The target was a gamma-glutamyl-gamma-aminobutyrate hydrolase family protein from Planctomycetota.

Target sequence: MNLSRPFIGLTADFVDGYARLRRTYLDVVEAAGGIPIILPPKHELRREMLDRMDGIILTGGDDIDVSQFGIALHAKAQCMASERQASEFALLRELDARPEIPVLGICLGMQMMGVHRGAVLIQHLADVLPHADRHGNDAIHDVESDASIALGSGAVRSWHHQALADAKGFEIVSRSDDGVIEGILDSNRRFYLGVQWHPERTETVATGLDVVRLLVTASR

Starting binder sequence: MSRPPRYRFVVLELPIDPRATPEEIARHAERQVAREFRDFRVVQMEIPRPGVLHAVVYPNDDDRR

Structure prediction before any mutation:
């Protein structure tokens, strides 16, 4: 039994000359029993970063620049810095070689897990859903999760305008009632879960803190 | 416990003539999707490589108006 708190690496954004992320990611990891470690967006250092981490959270952020895959970018896409995107996909490639490292993808992080495996990204939900704003601006809506896994159901905080259209080799383990994929799982890995909502800001324990507890428990 | 047999979005991979115009591609996609779905919308299309179309389909299995 490892009695020490696991080191949980958290990916960071690169904005206005800062490598940063919202404090809610740090707070929820500490509350879940882990030690949060901010990982700078440095693609060339990802292998060495992973050597030091017990688990990984892929954090939220701005949109994926899908034009790098030859796909026309939607007019409403607001892409992350290219340096962040390169560092995120480099991390995902390193994680492919390390199935024992637990990973939780949050919002953008889930979308990047999916796109990394060739899933199609719906680039603007408002084009396709009559009530897409229920997913944006930190709104509260429900998700229903598969009862056969430990992932909770209930109210979540949501802030996204894009979503995965398919899961491409993941199991779909959570959905909203309008059909949006809210959770994906690779059950062939030790722990490899993506959620489209924001558990670090979600008040409901089952869909907030407990989601991060799943990762921290798997990281011991 | 059984879960619903369908997803709200479905991605179809369809062959296309790499020389087809955007209008021709859209008509072809609509016809091919109609072979599998009676009540649907094609909500997004992309060409990840020449000759291949990804069509995102939103089948409407019930009226939610």
């Amino acid at each position: 039994m490892n009695l020490s708190r696991p080191f949980i690496g958290l990916t960071a954004d690169f904005v206005d000359g800062y490598a940063r992320l919202r404090r809610t990611y740090l707070d929820v990891v500490e509350a879940a029993g882990g030690i949060p470690i901010i990982l700078p967006p440095k693609h060339e250092l990802r292998r060495e970063m992973l050597d030091r981490m017990d688990g990984i959270i892929l954090t939220g952020g701005d949109d994926i620049d899908v034009s790098q895959f030859g796909i026309a970018l939607h007019a409403k896409a607001q892409c992350m810095a290219s340096e962040r995107q390169a560092s995120e996909f480099a991390l995902l490639r390193e994680l492919d070689a390390r199935p024992e490292i637990p990973v939780l993808g949050i919002c953008l992080g889930m979308q990047m897990m999916g796109v990394h495996r060739g899933a199609v990204l719906i680039q603007h939900l408002a084009d396709v859903l009559p009530h897409a704003d229920r997913h944006g601006n930190d709104a509260i809506h429900d998700v229903e999760s598969d009862a056969s896994i430990a992932l909770g159901s209930g109210a979540v905080r949501s802030w996204h305008h894009q979503a995965l259209a398919d899961a491409k080799g993941f199991e779909i383990v959570s959905r909203s009632d309008d059909g949006v994929i809210e959770g994906i799982l690779d059950s062939n890995r030790r722990f490899y879960l993506g959620v489209q909502w924001h558990p670090e800001r979600t008040e409901t324990v089952a869909t907030g803190l407990d989601v991060v507890r799943l990762l921290v428990t798997a990281s011991r | 416990m059984s879960r619903p047999p369908r997803y709200r979005f479905v991605v179809l991979e369809l062959p296309i003539d790499p020389r087809a115009t955007p209008e021709e591609i859209a008509r072809h996609a609509e016809r091919q999707v109609a072979r599998e779905f009676r009540d649907f919308r094609v909500v997004q299309m992309e060409i990840p490589r020449p000759g291949v179309l990804h069509a995102v389909v939103y089948p409407n299995d019930d009226d939610r108006r």

All the structures and binding outcomes described here were predicted by computer, not measured.

The first mutant combined M45L, on the binder's second strand, with Y58L, on its third. M45 had no lasting contact with the target, while Y58 lay against the target's L129 and hydrogen-bonded to the backbone of D178. The modelled interaction got stronger, and this became the parent sequence. L45 stayed out of the interface and L58 only grazed the target's V128, so the contacts do not explain the gain.

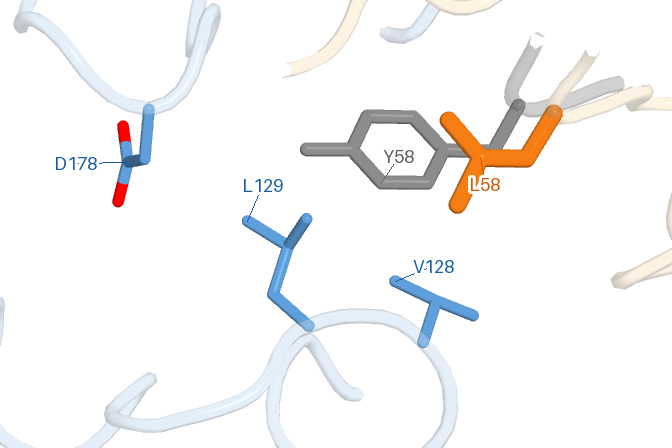
Y58L near the target's V128, L129 and D178, with the old side chain in gray, the new one in orange and target residues in blue. These views use one predicted model apiece and draw its polar contacts as dashes; a bond that most other predictions lack is treated as absent in the text.

E46D shortened a second-strand glutamate that rested on the target's I71. Predicted binding was about the same, and the parent sequence was kept. Aspartate still reached I71, suggesting that this contact did not need the longer side chain.

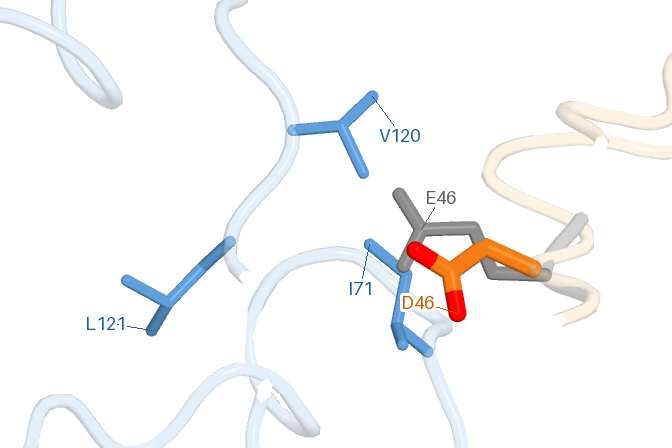
E46D beside the target's I71, V120 and L121.

S2K, V11R and P48F came together. S2, near the binder's N-terminus, hydrogen-bonded to the target's E144. V11, on the first strand, sat against the target's V120, A165 and D166, and the loop residue P48 brushed the target's F69 and I71. This mutant was a far poorer predicted binder and could not be placed reliably on the target. A long, charged arginine may have fitted badly in valine's place, though any of the three substitutions could have contributed.

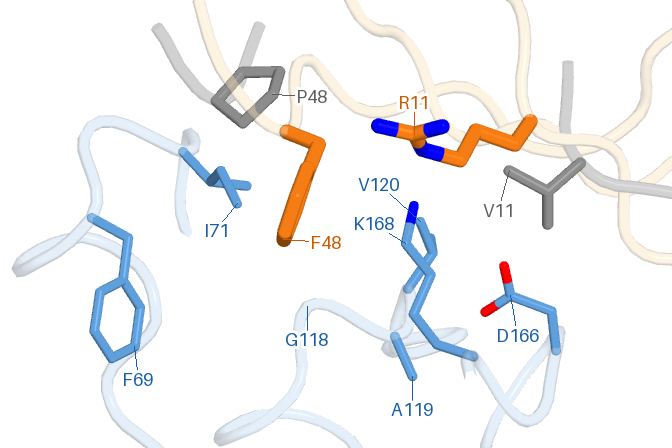
V11R and P48F, overlaid on the parent's pose, with the target's F69, I71, V120, D166 and K168 among the residues drawn.

V56M replaced a third-strand valine that touched the target's A165. It was predicted to weaken binding greatly, and no dependable arrangement of the complex emerged. The space beside A165 probably suited a compact, branched side chain and had little room for methionine.

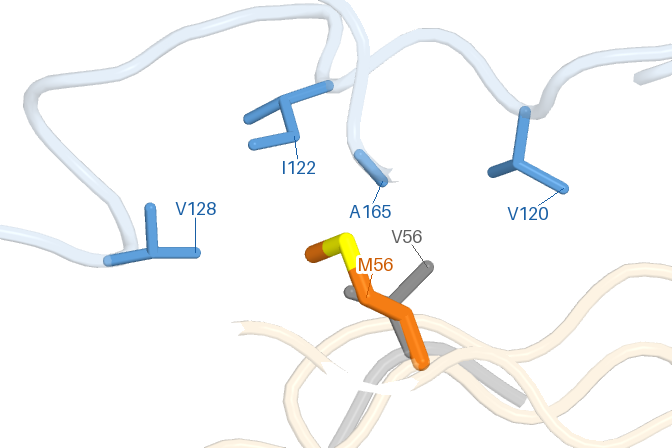
V56M with the target's V120, I122, V128 and A165.

V33A trimmed a residue in the binder's helix that had no regular contact with the target. The result was a better predicted binder, which became the parent sequence. A33 did not engage the target either. Elsewhere, the binder's F9 gained contact with the target's A165, its R8 came near the target's R175, and its S2 lost hydrogen bonding to the target's E144. The smaller residue may have let the helix settle differently against the binder's strands, adjusting the interface indirectly.

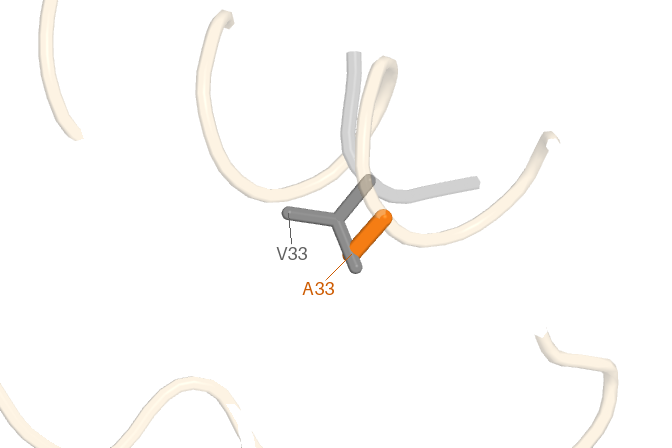
V33A, with no target residue near enough to draw.

The next mutant paired R8K with Q44M. R8, on the first strand, lay near the target's R175, another positive charge, while Q44, on the second, hydrogen-bonded to the target's backbone at L121 and Q123. The modelled interaction got much weaker. K8 leaned on R175 with the charge unchanged, and M44 only skimmed the target's V120, L121 and I122. Methionine cannot reproduce an amide's hydrogen bonds, making their loss the likelier cause, although Q44M was not tested alone.

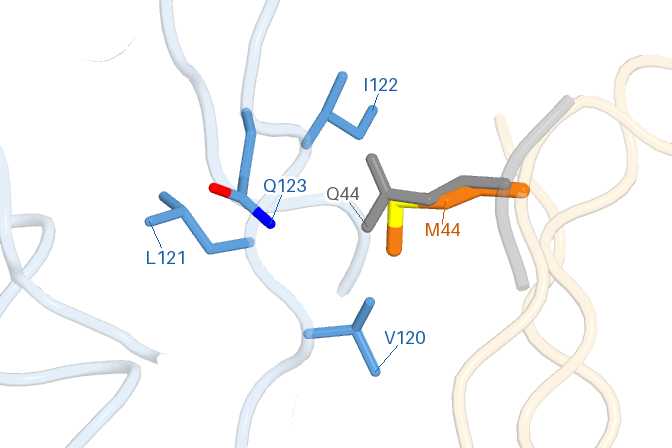
Q44M alongside the target's V120, L121, I122 and Q123.

M1Q, F9Y and E13K followed. M1 had no stable target contact, and E13 lightly touched the target's K168. F9, on the first strand, nestled among the target's I122, V128, L129 and A165. Predicted binding fell sharply, leaving no trustworthy model of the complex. Tyrosine's hydroxyl may have been costly to bury in that nonpolar patch, and K13 may have repelled the target's K168, but the effects could not be separated.

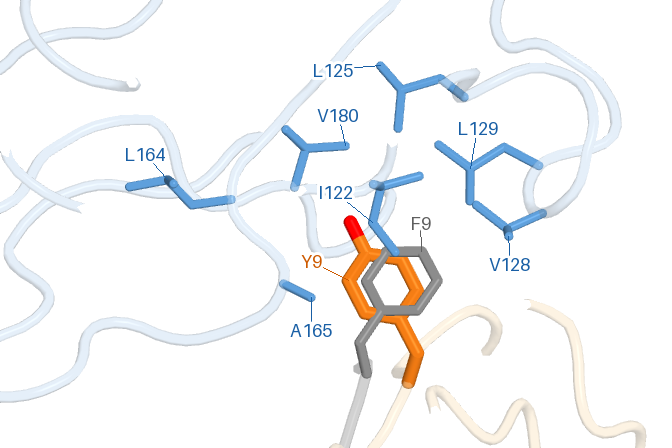
F9Y among the target's I122, L125, V128, L129, L164, A165 and V180.

L45M put methionine back at a second-strand position where leucine had no steady partner on the target. The modelled interaction was essentially unchanged, so the parent sequence retained L45. Methionine found no partner either, and the choice between the two seemed to matter little in this background.

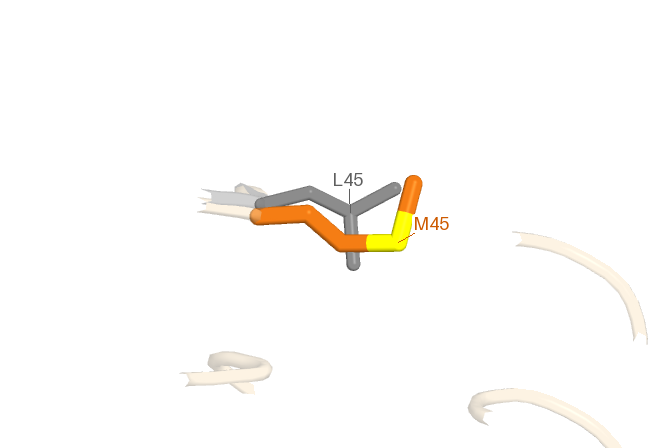
L45M, with no target residue within drawing range.

V11K exchanged the valine lying against the target's V120, A165 and D166 for lysine. On its own, this substitution was predicted to weaken binding severely, and the binder's placement became uncertain. Although the target's D166 offered an opposite charge, the site apparently preferred a short nonpolar side chain, consistent with the earlier mutant containing V11R.

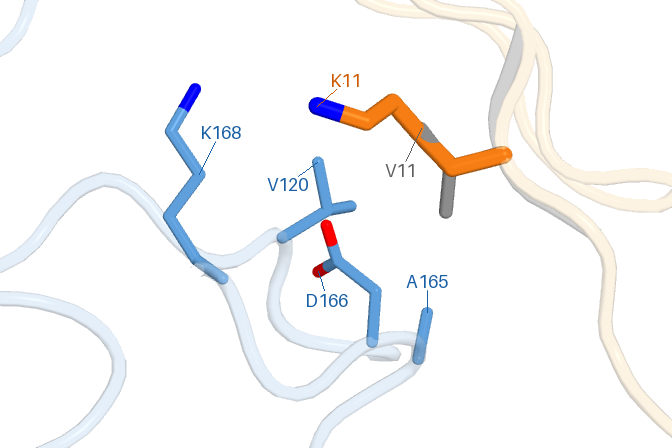
V11K near the target's V120, A165, D166 and K168.

P59A changed a third-strand proline that made no sustained contact with the target. Predicted binding held about level, and the parent sequence stayed as it was. A59 also remained off the interface. The binder's F9 picked up the target's G179 while its Y7 let go of the target's L129 and P130, shifts that may have offset each other.

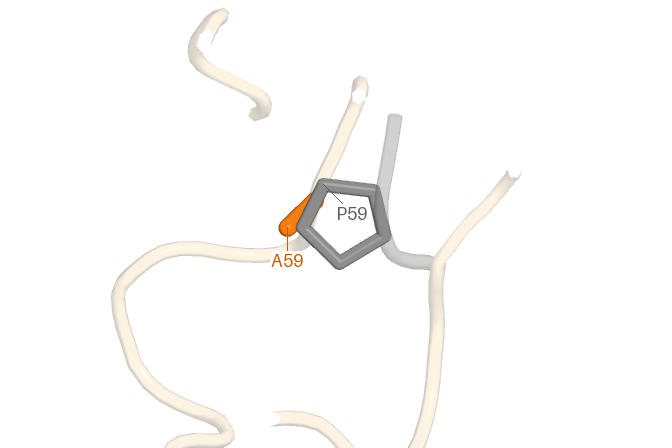
P59A, with no target residue close enough to show.

V11N placed a polar residue of roughly valine's size at the position facing the target's V120, A165 and D166. The mutant was a much poorer predicted binder. N11 kept contact with V120 and D166 and even hydrogen-bonded to the latter, but no longer reached A165. The new bond apparently could not replace valine's nonpolar fit, and asparagine is also generally less at home in a strand.

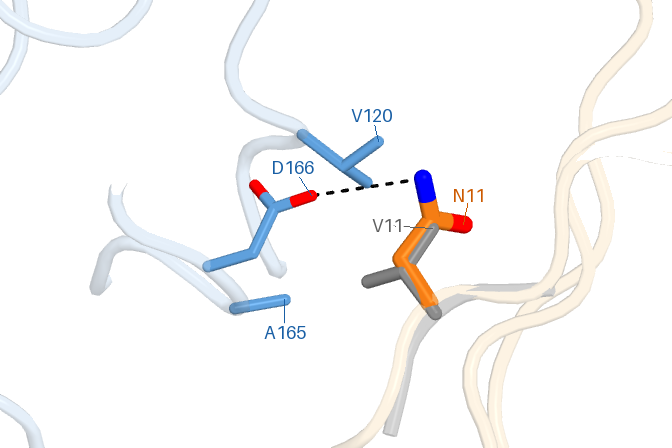
V11N with the target's V120, A165 and D166.

E36R and R38D reversed two charges, one in the binder's helix and one in the following loop, neither in regular contact with the target. They made no appreciable difference to the modelled interaction and were not carried forward. The new residues also stayed off the target, which probably explains the indifference.

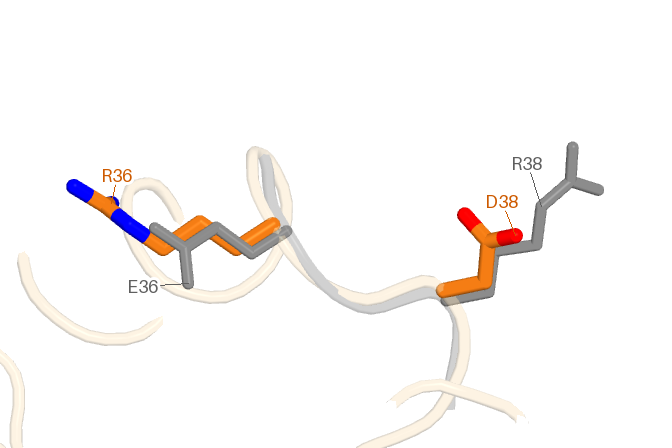
E36R and R38D, with no target residue near enough to appear.

Another mutant combined L58Y, P59A and D61E. L58 had only grazed the target's V128, while P59 and the loop residue D61 had no persistent contacts. Together the substitutions were predicted to strengthen binding, and all three entered the parent sequence. Y58 again lay against the target's L129 and hydrogen-bonded to the backbone of D178. A59 and E61 stayed off the interface, and the binder's Y7 lost the target's L129 and P130. The tyrosine was a plausible contributor, since P59A alone had changed little. However, it was not isolated, and the first mutant had improved while losing it.

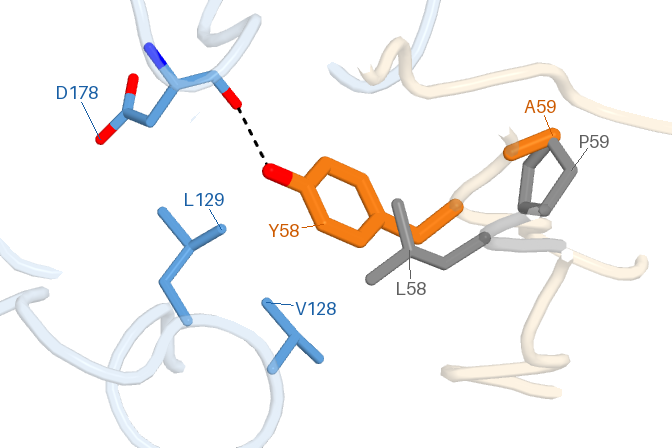
L58Y and P59A with the target's V128, L129 and D178.

F9I, R41T and V43M were then made together. F9 by now touched the target's I122, V128, L129, A165, G179 and V180. On the binder's second strand, R41 hydrogen-bonded to the backbone of the target's V128, and V43 rested against that same helical residue. The modelled interaction got far weaker. I9 retained only I122, A165 and V180, T41 lost touch with the target, and M43 reached I122 as well as V128. Losing the broad aromatic ring and arginine's hydrogen bond probably both hurt, though their shares are unknown.

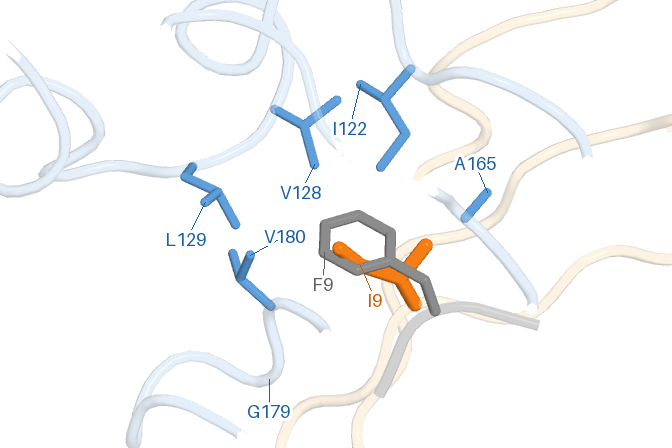
F9I among the target's I122, V128, L129, A165, G179 and V180.

R8Q removed the positive charge from a binder residue that lay against the target's R175. The mutant was about as good a predicted binder as the parent sequence, which was kept. Q8 touched R175 and hydrogen-bonded to it, while the binder's S2 met the target's E144 and its P5 met the target's R175 and D177. Trading like charges for a hydrogen bond looks favorable, so the contacts leave the lack of a gain unexplained.

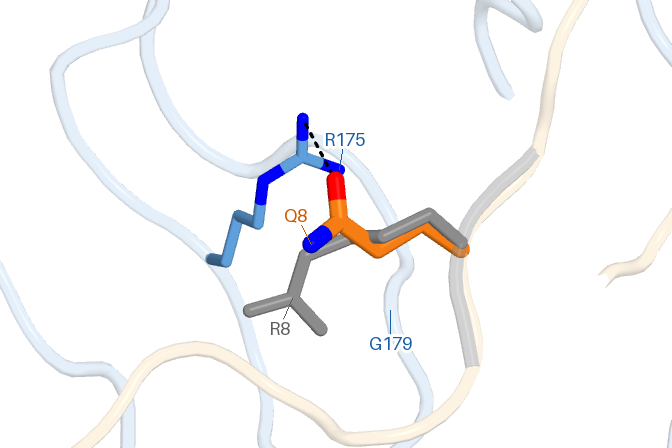
R8Q beside the target's R175 and G179.

The best design overall was the mutant that brought in L58Y, P59A and D61E. It differed from the start by V33A, M45L, P59A and D61E, with position 58 back at tyrosine. It was a far better predicted binder than the start, with a confidently modelled interface. None of the four changed residues made steady contact with the target, so any benefit from them was presumably indirect.

Final binder sequence: MSRPPRYRFVVLELPIDPRATPEEIARHAERQAAREFRDFRVVQLEIPRPGVLHAVVYANEDDRR

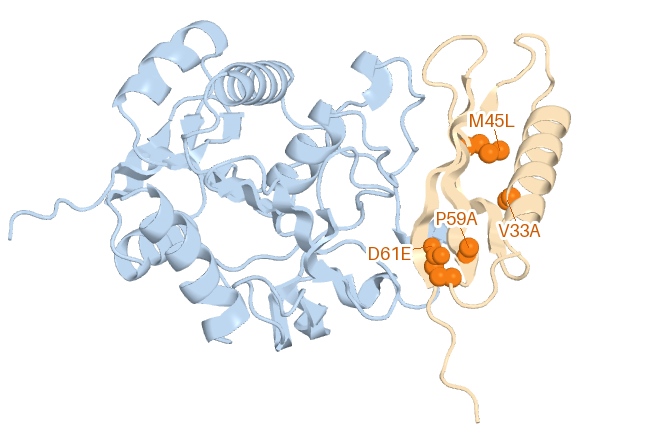
The whole final complex, with the target in pale blue, the binder in pale orange and side chains that differ from the start as orange spheres.

For this target, the predictions favor a binder whose strands present closely fitting nonpolar side chains. That means phenylalanine at binder position 9 for the patch around the target's I122, V128, L129 and A165, and compact valines at 11 and 56 beside the target's A165. The binder's V43, E46 and H54 extend the contact to the target's V128, I71 and V120, respectively, with aspartate also tolerated at 46. The predictions also favor side chains that hydrogen-bond to the target's backbone: glutamine at 44, arginine at 41 and, less certainly, tyrosine at 58. The evidence for these, and for phenylalanine at 9, came only from combined substitutions.

The clearest things to avoid are a charged or polar residue at binder position 11 and a longer side chain at 56. Tyrosine or isoleucine at 9, threonine at 41 and methionine at 43 or 44 deserve caution, as each appeared in a much poorer predicted binder. Away from the interface, the predictions tolerate the paired charge reversals at 36 and 38, and favor alanine over valine at 33.